Side-chain swaps in a nanobody designed against the protease Prp

The target was the ribosomal processing cysteine protease Prp from Sediminispirochaeta: MVTVVVSLDEAGIVREMTAEGHALGFAKGENPVCAAVTVLVRTYLRWIEIGGIESVEGEAPKSGVLYASVGKPCRERESLFQGASQFLLTGLSDLHETFPRQCSLRVKRFKE

The starting nanobody, numbered sequentially along its chain: EVQLVESGGGLVQAGGSLRLSCVASGITLSRNFVAWYRQPPGNERDWVATIVAEDPLYADSVKGRFTVSRDNAKNTLYLQMNSLEPEDTATYYCWDQFNNIWGQGTLVTVSS

Co-folded model of the target and the binder:
Amino acid sequence: MVTVVVSLDEAGIVREMTAEGHALGFAKGENPVCAAVTVLVRTYLRWIEIGGIESVEGEAPKSGVLYASVGKPCRERESLFQGASQFLLTGLSDLHETFPRQCSLRVKRFKE
Amino acid sequence: EVQLVESGGGLVQAGGSLRLSCVASGITLSRNFVAWYRQPPGNERDWVATIVAEDPLYADSVKGRFTVSRDNAKNTLYLQMNSLEPEDTATYYCWDQFNNIWGQGTLVTVSS
Repeated sequence: MVTVVVSLDEAGIVREMTAEGHALGFAKGENPVCAAVTVLVRTYLRWIEIGGIESVEGEAPKSGVLYASVGKPCRERESLFQGASQFLLTGLSDLHETFPRQCSLRVKRFKE
Repeated sequence: EVQLVESGGGLVQAGGSLRLSCVASGITLSRNFVAWYRQPPGNERDWVATIVAEDPLYADSVKGRFTVSRDNAKNTLYLQMNSLEPEDTATYYCWDQFNNIWGQGTLVTVSS
């Protein structure tokens, strides 16, 4: 089971993420659910960083552990971050729906 | 055309309960970020609650008293408000983030 926890602020922006575990029923070293989660999360983080003005903190996990956080955007970029956040959540929700025994998605409130 | 229609507001005594409904058309509530907000008289709109994927999220001021839920078959978002306080007096709105559309609101008045 890959467990993904996403923390949203009140504007619907993904401010914090964790992903842990391994998907069951796949060969060692080839885990499409873990790869898909990794691509979605890394793409979100890279997209946010392209702007160059937002802080992004992340740890490269060694055993299927990922942590990342995103700083609060300025008001001018809020809608961009809202769109990116909903894109990410759509992808993670689709993974959970497609692989319900391999991917768990939980959403929490982010508090400063 | 996207529309959100709130209903169920009214006058209630402190300690009472109300159930609000937000009926959506032109969007699918299970796929969109749709939230409850409220605007107290003379004040700005404040976030109240939302449900993302299957996880309800609440503002601290309403946690434990309000319950947000969604009926996907009716494309309706609900807000069950219990233990109402005079400070809960406000016009309650639904907001669809993607389209930036608000409903017309439903007035809740809590008397002491």

All structures and binding outcomes described here were predicted by computation, and none came from an assay.

1. The first round applied V52Y+D55M to the binder's CDR2. V52 had packed against the target's L8, L89 and V107, while D55 had formed a salt bridge with target R106 and a hydrogen bond to the V107 backbone. The pair was computed to be strongly unfavorable, leaving the starting design as the running best. No reliable pose emerged. Tyrosine may have been too bulky for that hydrophobic patch, and methionine lacks aspartate's charge and hydrogen-bonding oxygens.

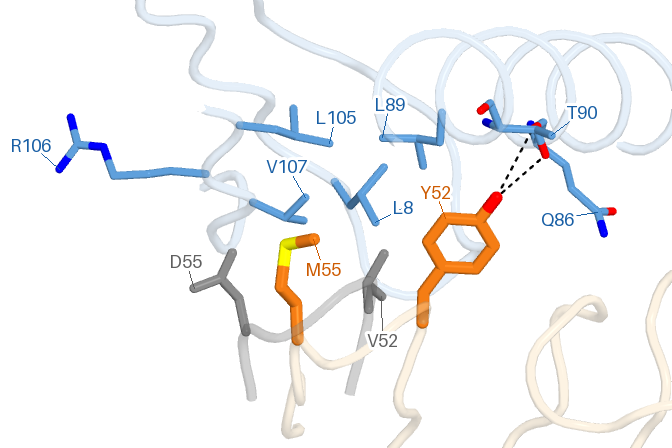
V52Y+D55M near target L8, L89, R106 and V107, with old side chains in gray, new ones in orange and target residues in blue. These views use one predicted model apiece and draw its polar contacts as dashes; a bond that most other predictions lack is treated as absent in the text.

2. In R31K+A53L, the binder's R31 in CDR1 had no lasting target contact, and A53 in CDR2 only grazed target S93. The variant was expected to be a stronger binder and became the running best. K31 likewise made no lasting contact, but L53 packed against the target's S93 and L105. Leucine's longer nonpolar reach plausibly helped, although the swaps were not tested separately.

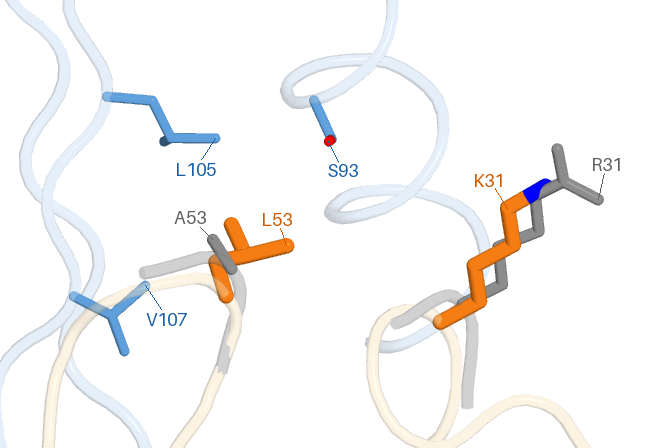
R31K+A53L with target S93, L105 and V107.

3. Next came N32R+F33I+E54K. Of these binder residues, only F33 in CDR1 had steadily touched the target, at the loop residues A11 and G12. The combination was computed to be highly unfavorable and was dropped. It could not be placed reliably on the target, so contacts could not distinguish the effect of reshaping position 33 from that of adding positive charge.

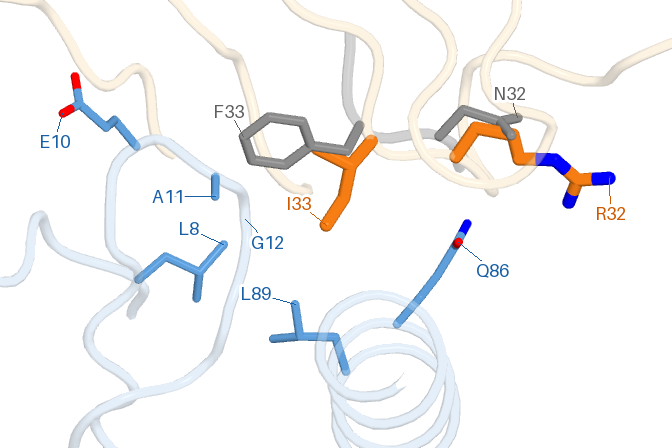
N32R+F33I beside target L8, A11, G12, Q86 and L89.

4. N32R+V34L+E54K altered CDR1 and CDR2 residues that had no stable contact with the target. A much weaker binder was expected, and the round 2 design stayed in place. The new side chains also made no stable contact, while the binder's F33 and F98 gained packing against target Q86. These contacts did not explain the loss; a change in charge or loop shape might have been responsible.

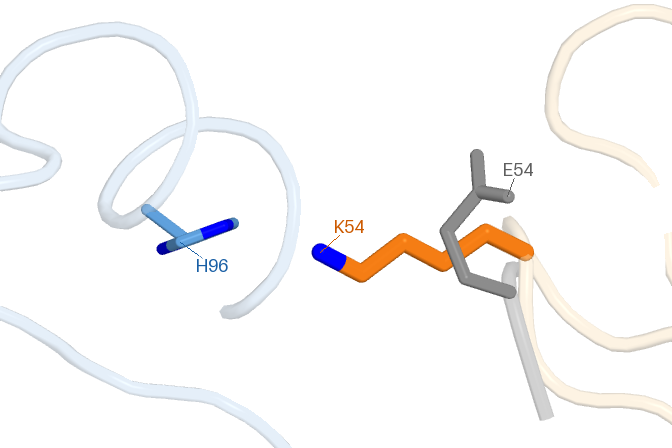
E54K and target H96.

5. F33I+E54K+F98L involved the binder ring resting on target A11 and G12, the noncontacting E54, and a CDR3 ring that brushed target Q86. This set was computed to be very unfavorable and was not kept. No dependable pose was found. Like the preceding two variants, it reversed the charge at binder position 54, making that swap a suspect.

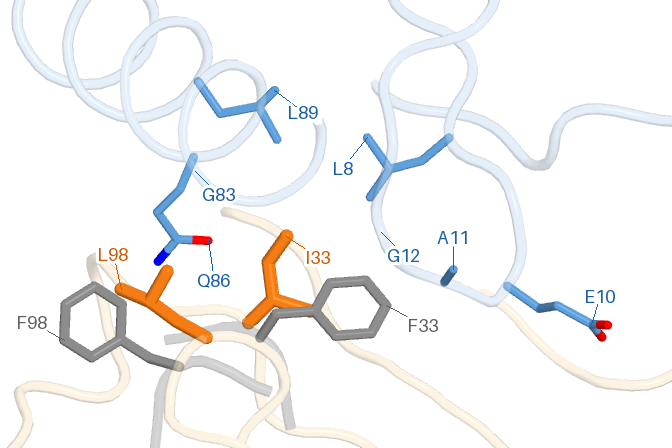
F33I+F98L among target A11, G12, G83, Q86 and L89.

6. F33I+E54K left the binder's F98 intact, changing only F33, on target A11 and G12, and the noncontacting E54. Again the variant was expected to be a far weaker binder and was discarded. Its pose was uncertain. F98L was therefore not needed for the loss seen in round 5, but the two remaining swaps could not be separated.

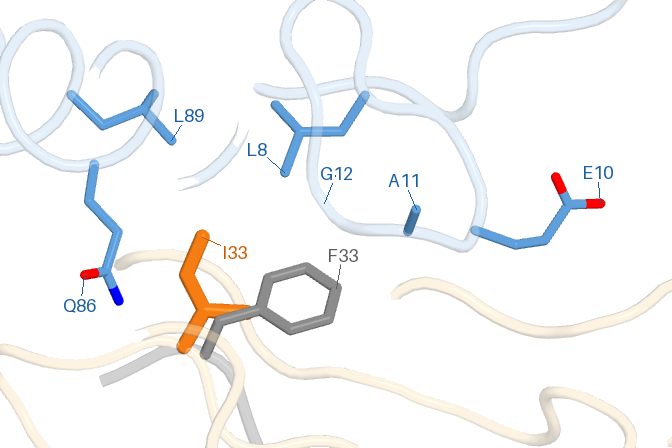
F33I near target L8, A11, G12, Q86 and L89.

7. F33Q+Q97S replaced the binder's F33, against target A11 and G12, and its CDR3 residue Q97, against the helical target residue Q82. Computation marked the pair as strongly unfavorable, and the running best was unchanged. There was no trustworthy pose. A polar glutamine may have suited position 33 poorly, and serine may have been too short to reach Q82.

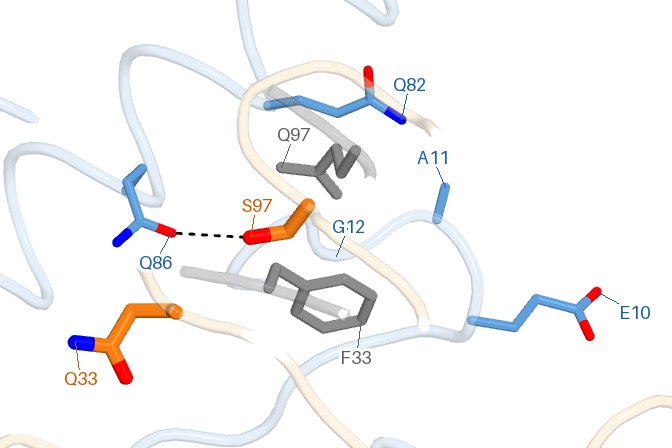
F33Q+Q97S with target A11, G12, Q82 and Q86.

8. Before N32R+F98L, the binder's N32 had no persistent contact and F98 lay at the edge of target Q86. The swaps were computed to be favorable, and both entered the running best. R32 now lightly touched Q86, L98 had no persistent contact, and the binder's unchanged Q97 gained hydrogen bonds to the backbone of target A11 and G12. The benefit may have been indirect, with CDR3 settling closer to the target loop.

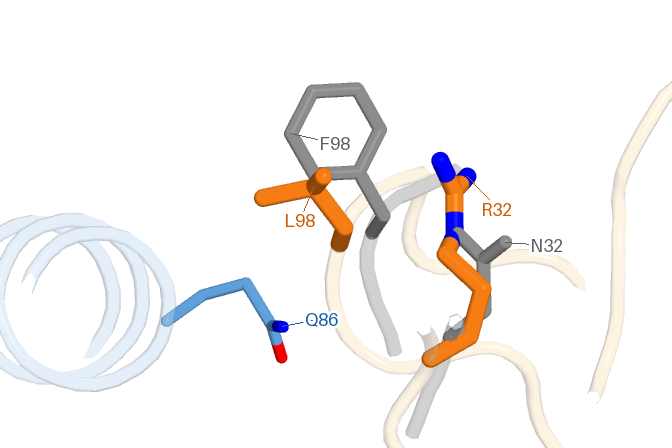
N32R+F98L around target Q86.

9. K31R+V52I+Q97Y touched all three CDRs. By now the binder's K31 formed a backbone hydrogen bond with target Q86 and a salt bridge with target E97. V52 packed on the target's L8 and V107, and binder Q97 engaged A11, G12 and Q82. The variant was expected to be a much weaker binder and was set aside. No pose was convincing. Losing the glutamine amide or crowding position 52 could each have contributed.

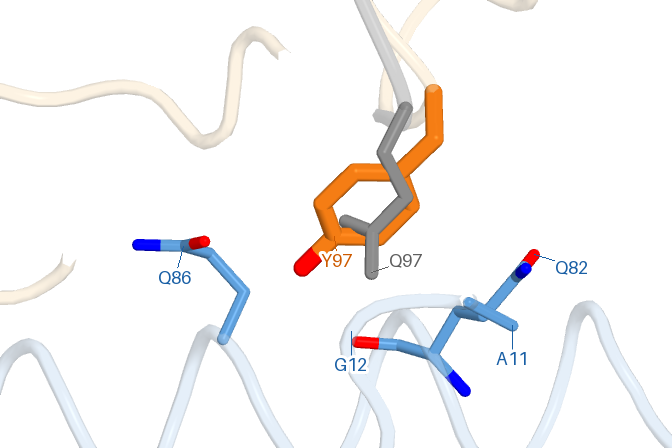
Q97Y, laid onto the earlier design's pose, with target A11, G12, Q82 and Q86.

10. R32N+V34L+L98F reversed the round 8 swaps and enlarged the binder's V34. Only R32 had touched the target, lightly, at Q86. The result was computed to be highly unfavorable, so R32, V34 and L98 were retained. Without a reliable pose the cause was unclear. Beyond the reversal, leucine at position 34, also present in round 4, may have disturbed the support beneath CDR1.

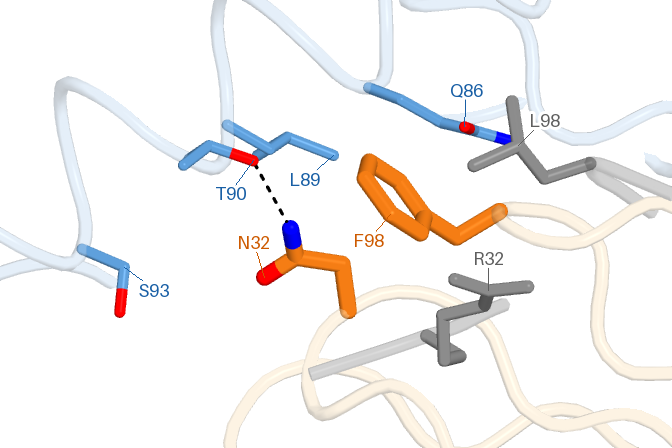
R32N+L98F near target Q86, L89, T90 and S93.

11. In R32N+F33I+L98A, the binder's R32 had skimmed target Q86, F33 had packed on target L8, A11 and G12, and L98 had no regular contact. A far weaker binder was expected, and the round 8 design remained the running best. The model could not settle on a pose. Shrinking all three side chains together may have left too little material against the target's loop and helix.

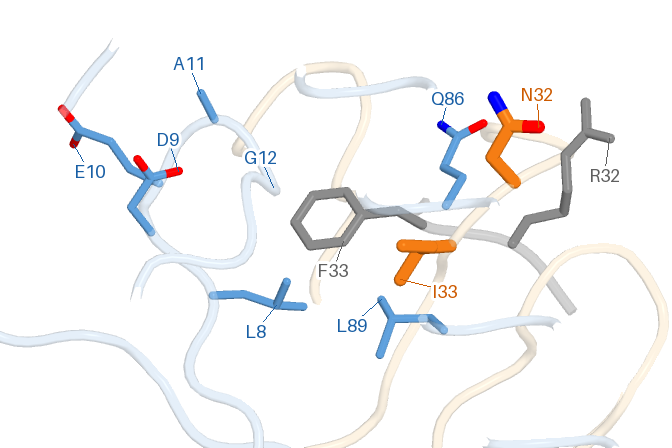
R32N+F33I with target L8, A11, G12, Q86 and L89.

12. F33Y+D55I changed the binder ring on target L8, A11 and G12, along with the aspartate that lay against target R106 and bonded to the V107 backbone. These swaps were computed to be very unfavorable and were not carried forward. No credible pose resulted. As in round 1, a nonpolar residue at position 55 could not supply the side-chain hydrogen bond, and tyrosine's hydroxyl may also have been hard to accommodate.

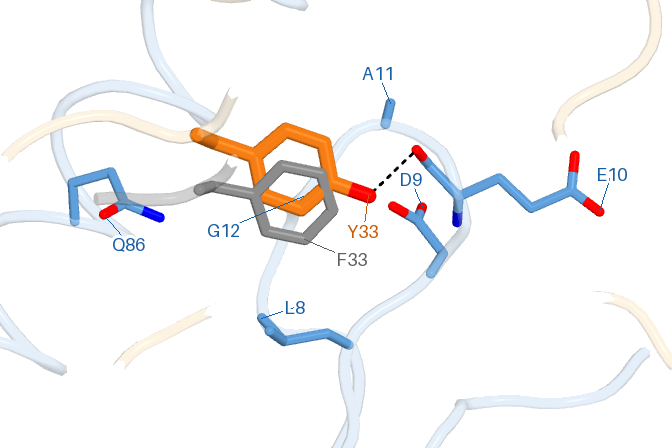
F33Y beside target L8, E10, A11, G12 and Q86.

13. E54K+P56T concerned two CDR2 residues without sustained target contacts. The variant was expected to be a much weaker binder and was dropped. Neither new residue gained such a contact, but the interface shifted. The binder's F33 left target A11 and G12 for L89, L53 lost target L105, and Q97 gained packing on target G12. Every variant carrying E54K had fared badly, suggesting an indirect role for the glutamate in charge balance or loop shape.

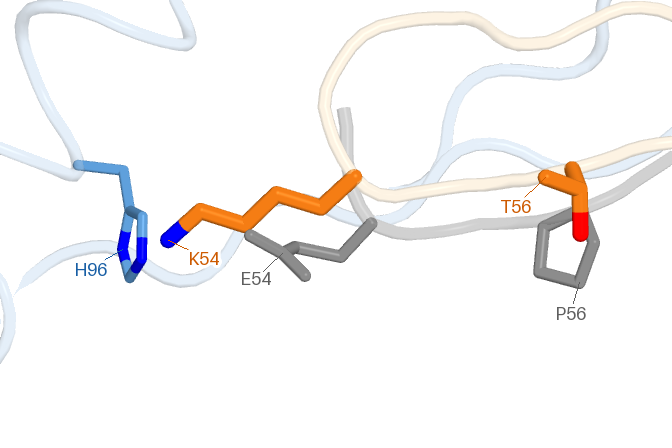
E54K+P56T and target H96.

14. F33I+P56T+N99L replaced the binder's F33, on target L8, A11 and G12, and the noncontacting P56 and N99 in CDR2 and CDR3. The combination was computed to be favorable and became the running best. I33 packed against target L8 and L89 and formed a backbone hydrogen bond with Q86, while T56 and L99 made no lasting contact. Binder K31 gained a salt bridge to target D94, L57 reached target L8, and L53 traded target L105 for L89; binder Q97 lost its bond to A11. The hydrophobic side chains seemed to have gathered around L8 and L89. Earlier F33I variants had all carried E54K or R32N+L98A, so isoleucine's fit probably depended on its surroundings.

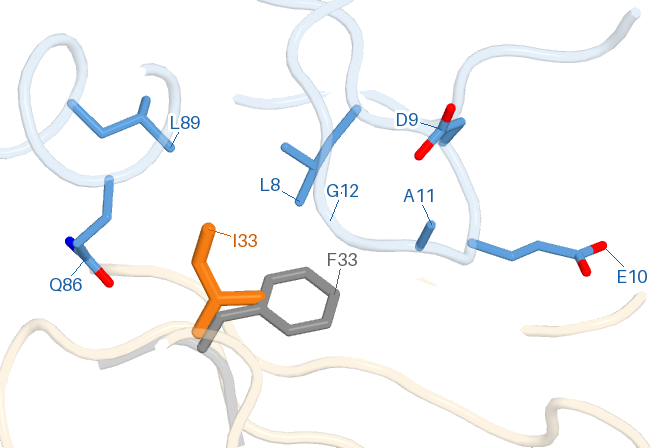
F33I among target L8, A11, G12, Q86 and L89.

15. I33T+D55N exchanged the binder's I33, on target L8, L89 and Q86, and D55, which paired with target R106 and bonded to the V107 backbone. The outcome was computed to be strongly unfavorable, and neither swap was kept. T33 hydrogen-bonded to Q86 but lost the packing on both leucines. N55 retained the V107 bond but lost R106. Hydrogen bonding apparently could not make up for the combined loss of nonpolar packing and a salt bridge.

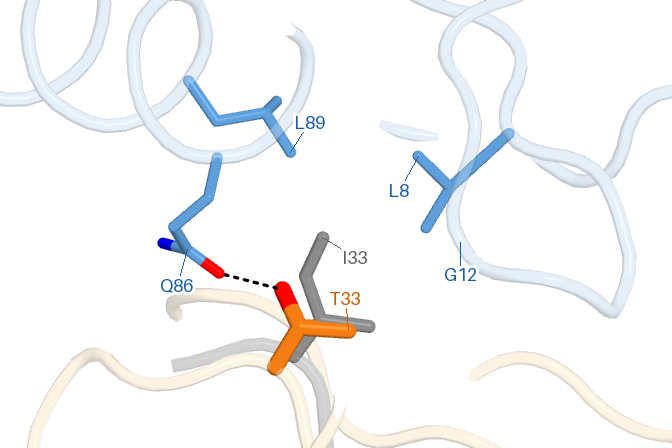
I33T with target L8, G12, Q86 and L89.

16. L53I+L57V acted on the CDR2 leucines, L53 against the target's L89 and S93, and L57 against its L8, K108 and R109. This variant was expected to be a far weaker binder, leaving the round 14 design in place. I53 kept the same partners, but the shorter V57 lost L8. Binder I33 also lost L8, while gaining packing on Q86. Uncovering L8 was a likely cost, though the altered shape at position 53 may have contributed.

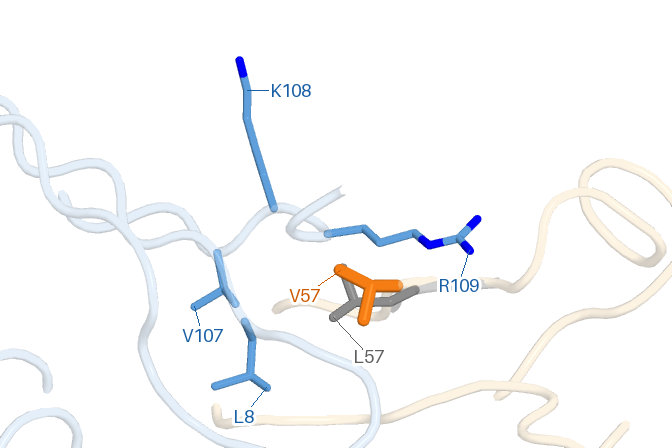
L57V near target L8, V107, K108 and R109.

17. Y58S+L98K changed the binder's Y58 in CDR2, whose backbone bonded to target R109, and L98, which now packed on target Q86. The pair was computed to be highly unfavorable and was not retained. S58 preserved the backbone bond, but K98 only brushed Q86. The binder also lost the K31 salt bridge to target D94 and the I33 backbone bond to Q86. A charged lysine may have unsettled the fit against the helix, or the tyrosine ring may have supported the binder's own structure.

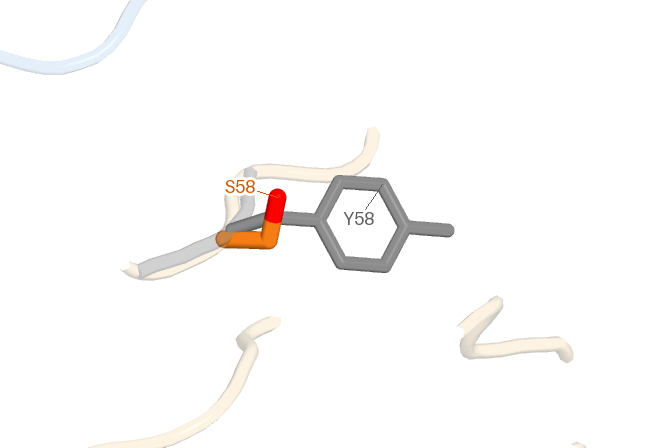
Y58S, with no target residue close enough to be drawn.

The best design overall came from round 14 and carried R31K+N32R+F33I+A53L+P56T+F98L+N99L. It had a confidently modelled interface and was expected to be a much stronger binder than the starting nanobody.

Its sequence was: EVQLVESGGGLVQAGGSLRLSCVASGITLSKRIVAWYRQPPGNERDWVATIVLEDTLYADSVKGRFTVSRDNAKNTLYLQMNSLEPEDTATYYCWDQLLNIWGQGTLVTVSS

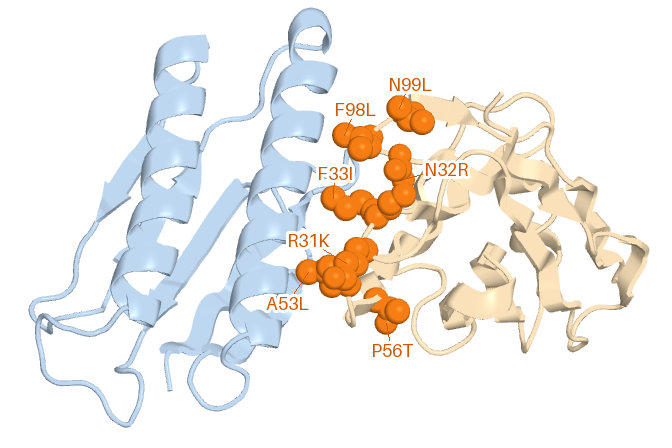
The whole final complex, with the target in pale blue, the binder in pale orange and side chains that differ from the start as orange spheres.

For this target, the predictions favored nonpolar coverage of L8, L89 and V107, supplied by the binder's I33, V52, L53 and L57. Along the target strand from R106 to R109, they favored an aspartate at binder position 55, able both to pair with R106 and to bond to the V107 backbone. The binder's Y58 backbone and framework W47 also met R109, and framework D60 paired with target R109 and K111, although positions 47 and 60 were never varied.

On the target's helix, the favored arrangement placed binder K31 opposite the acidic D94 and E97, L98 against Q86, and the amide of Q97 between Q82 and the G12 backbone. The binder's Y37 and W95, also never varied, met the target loop at E10 and A11.

The predictions disfavored variants with larger residues at binder position 52, polar ones at 33, a shorter one at 57, lysine at 98, or any tested replacement of D55 or Q97. Variants carrying E54K or V34L also fared badly, although neither position steadily touched the target. Because every round combined swaps, these preferences described side chains in context and did not establish the effect of any one alone.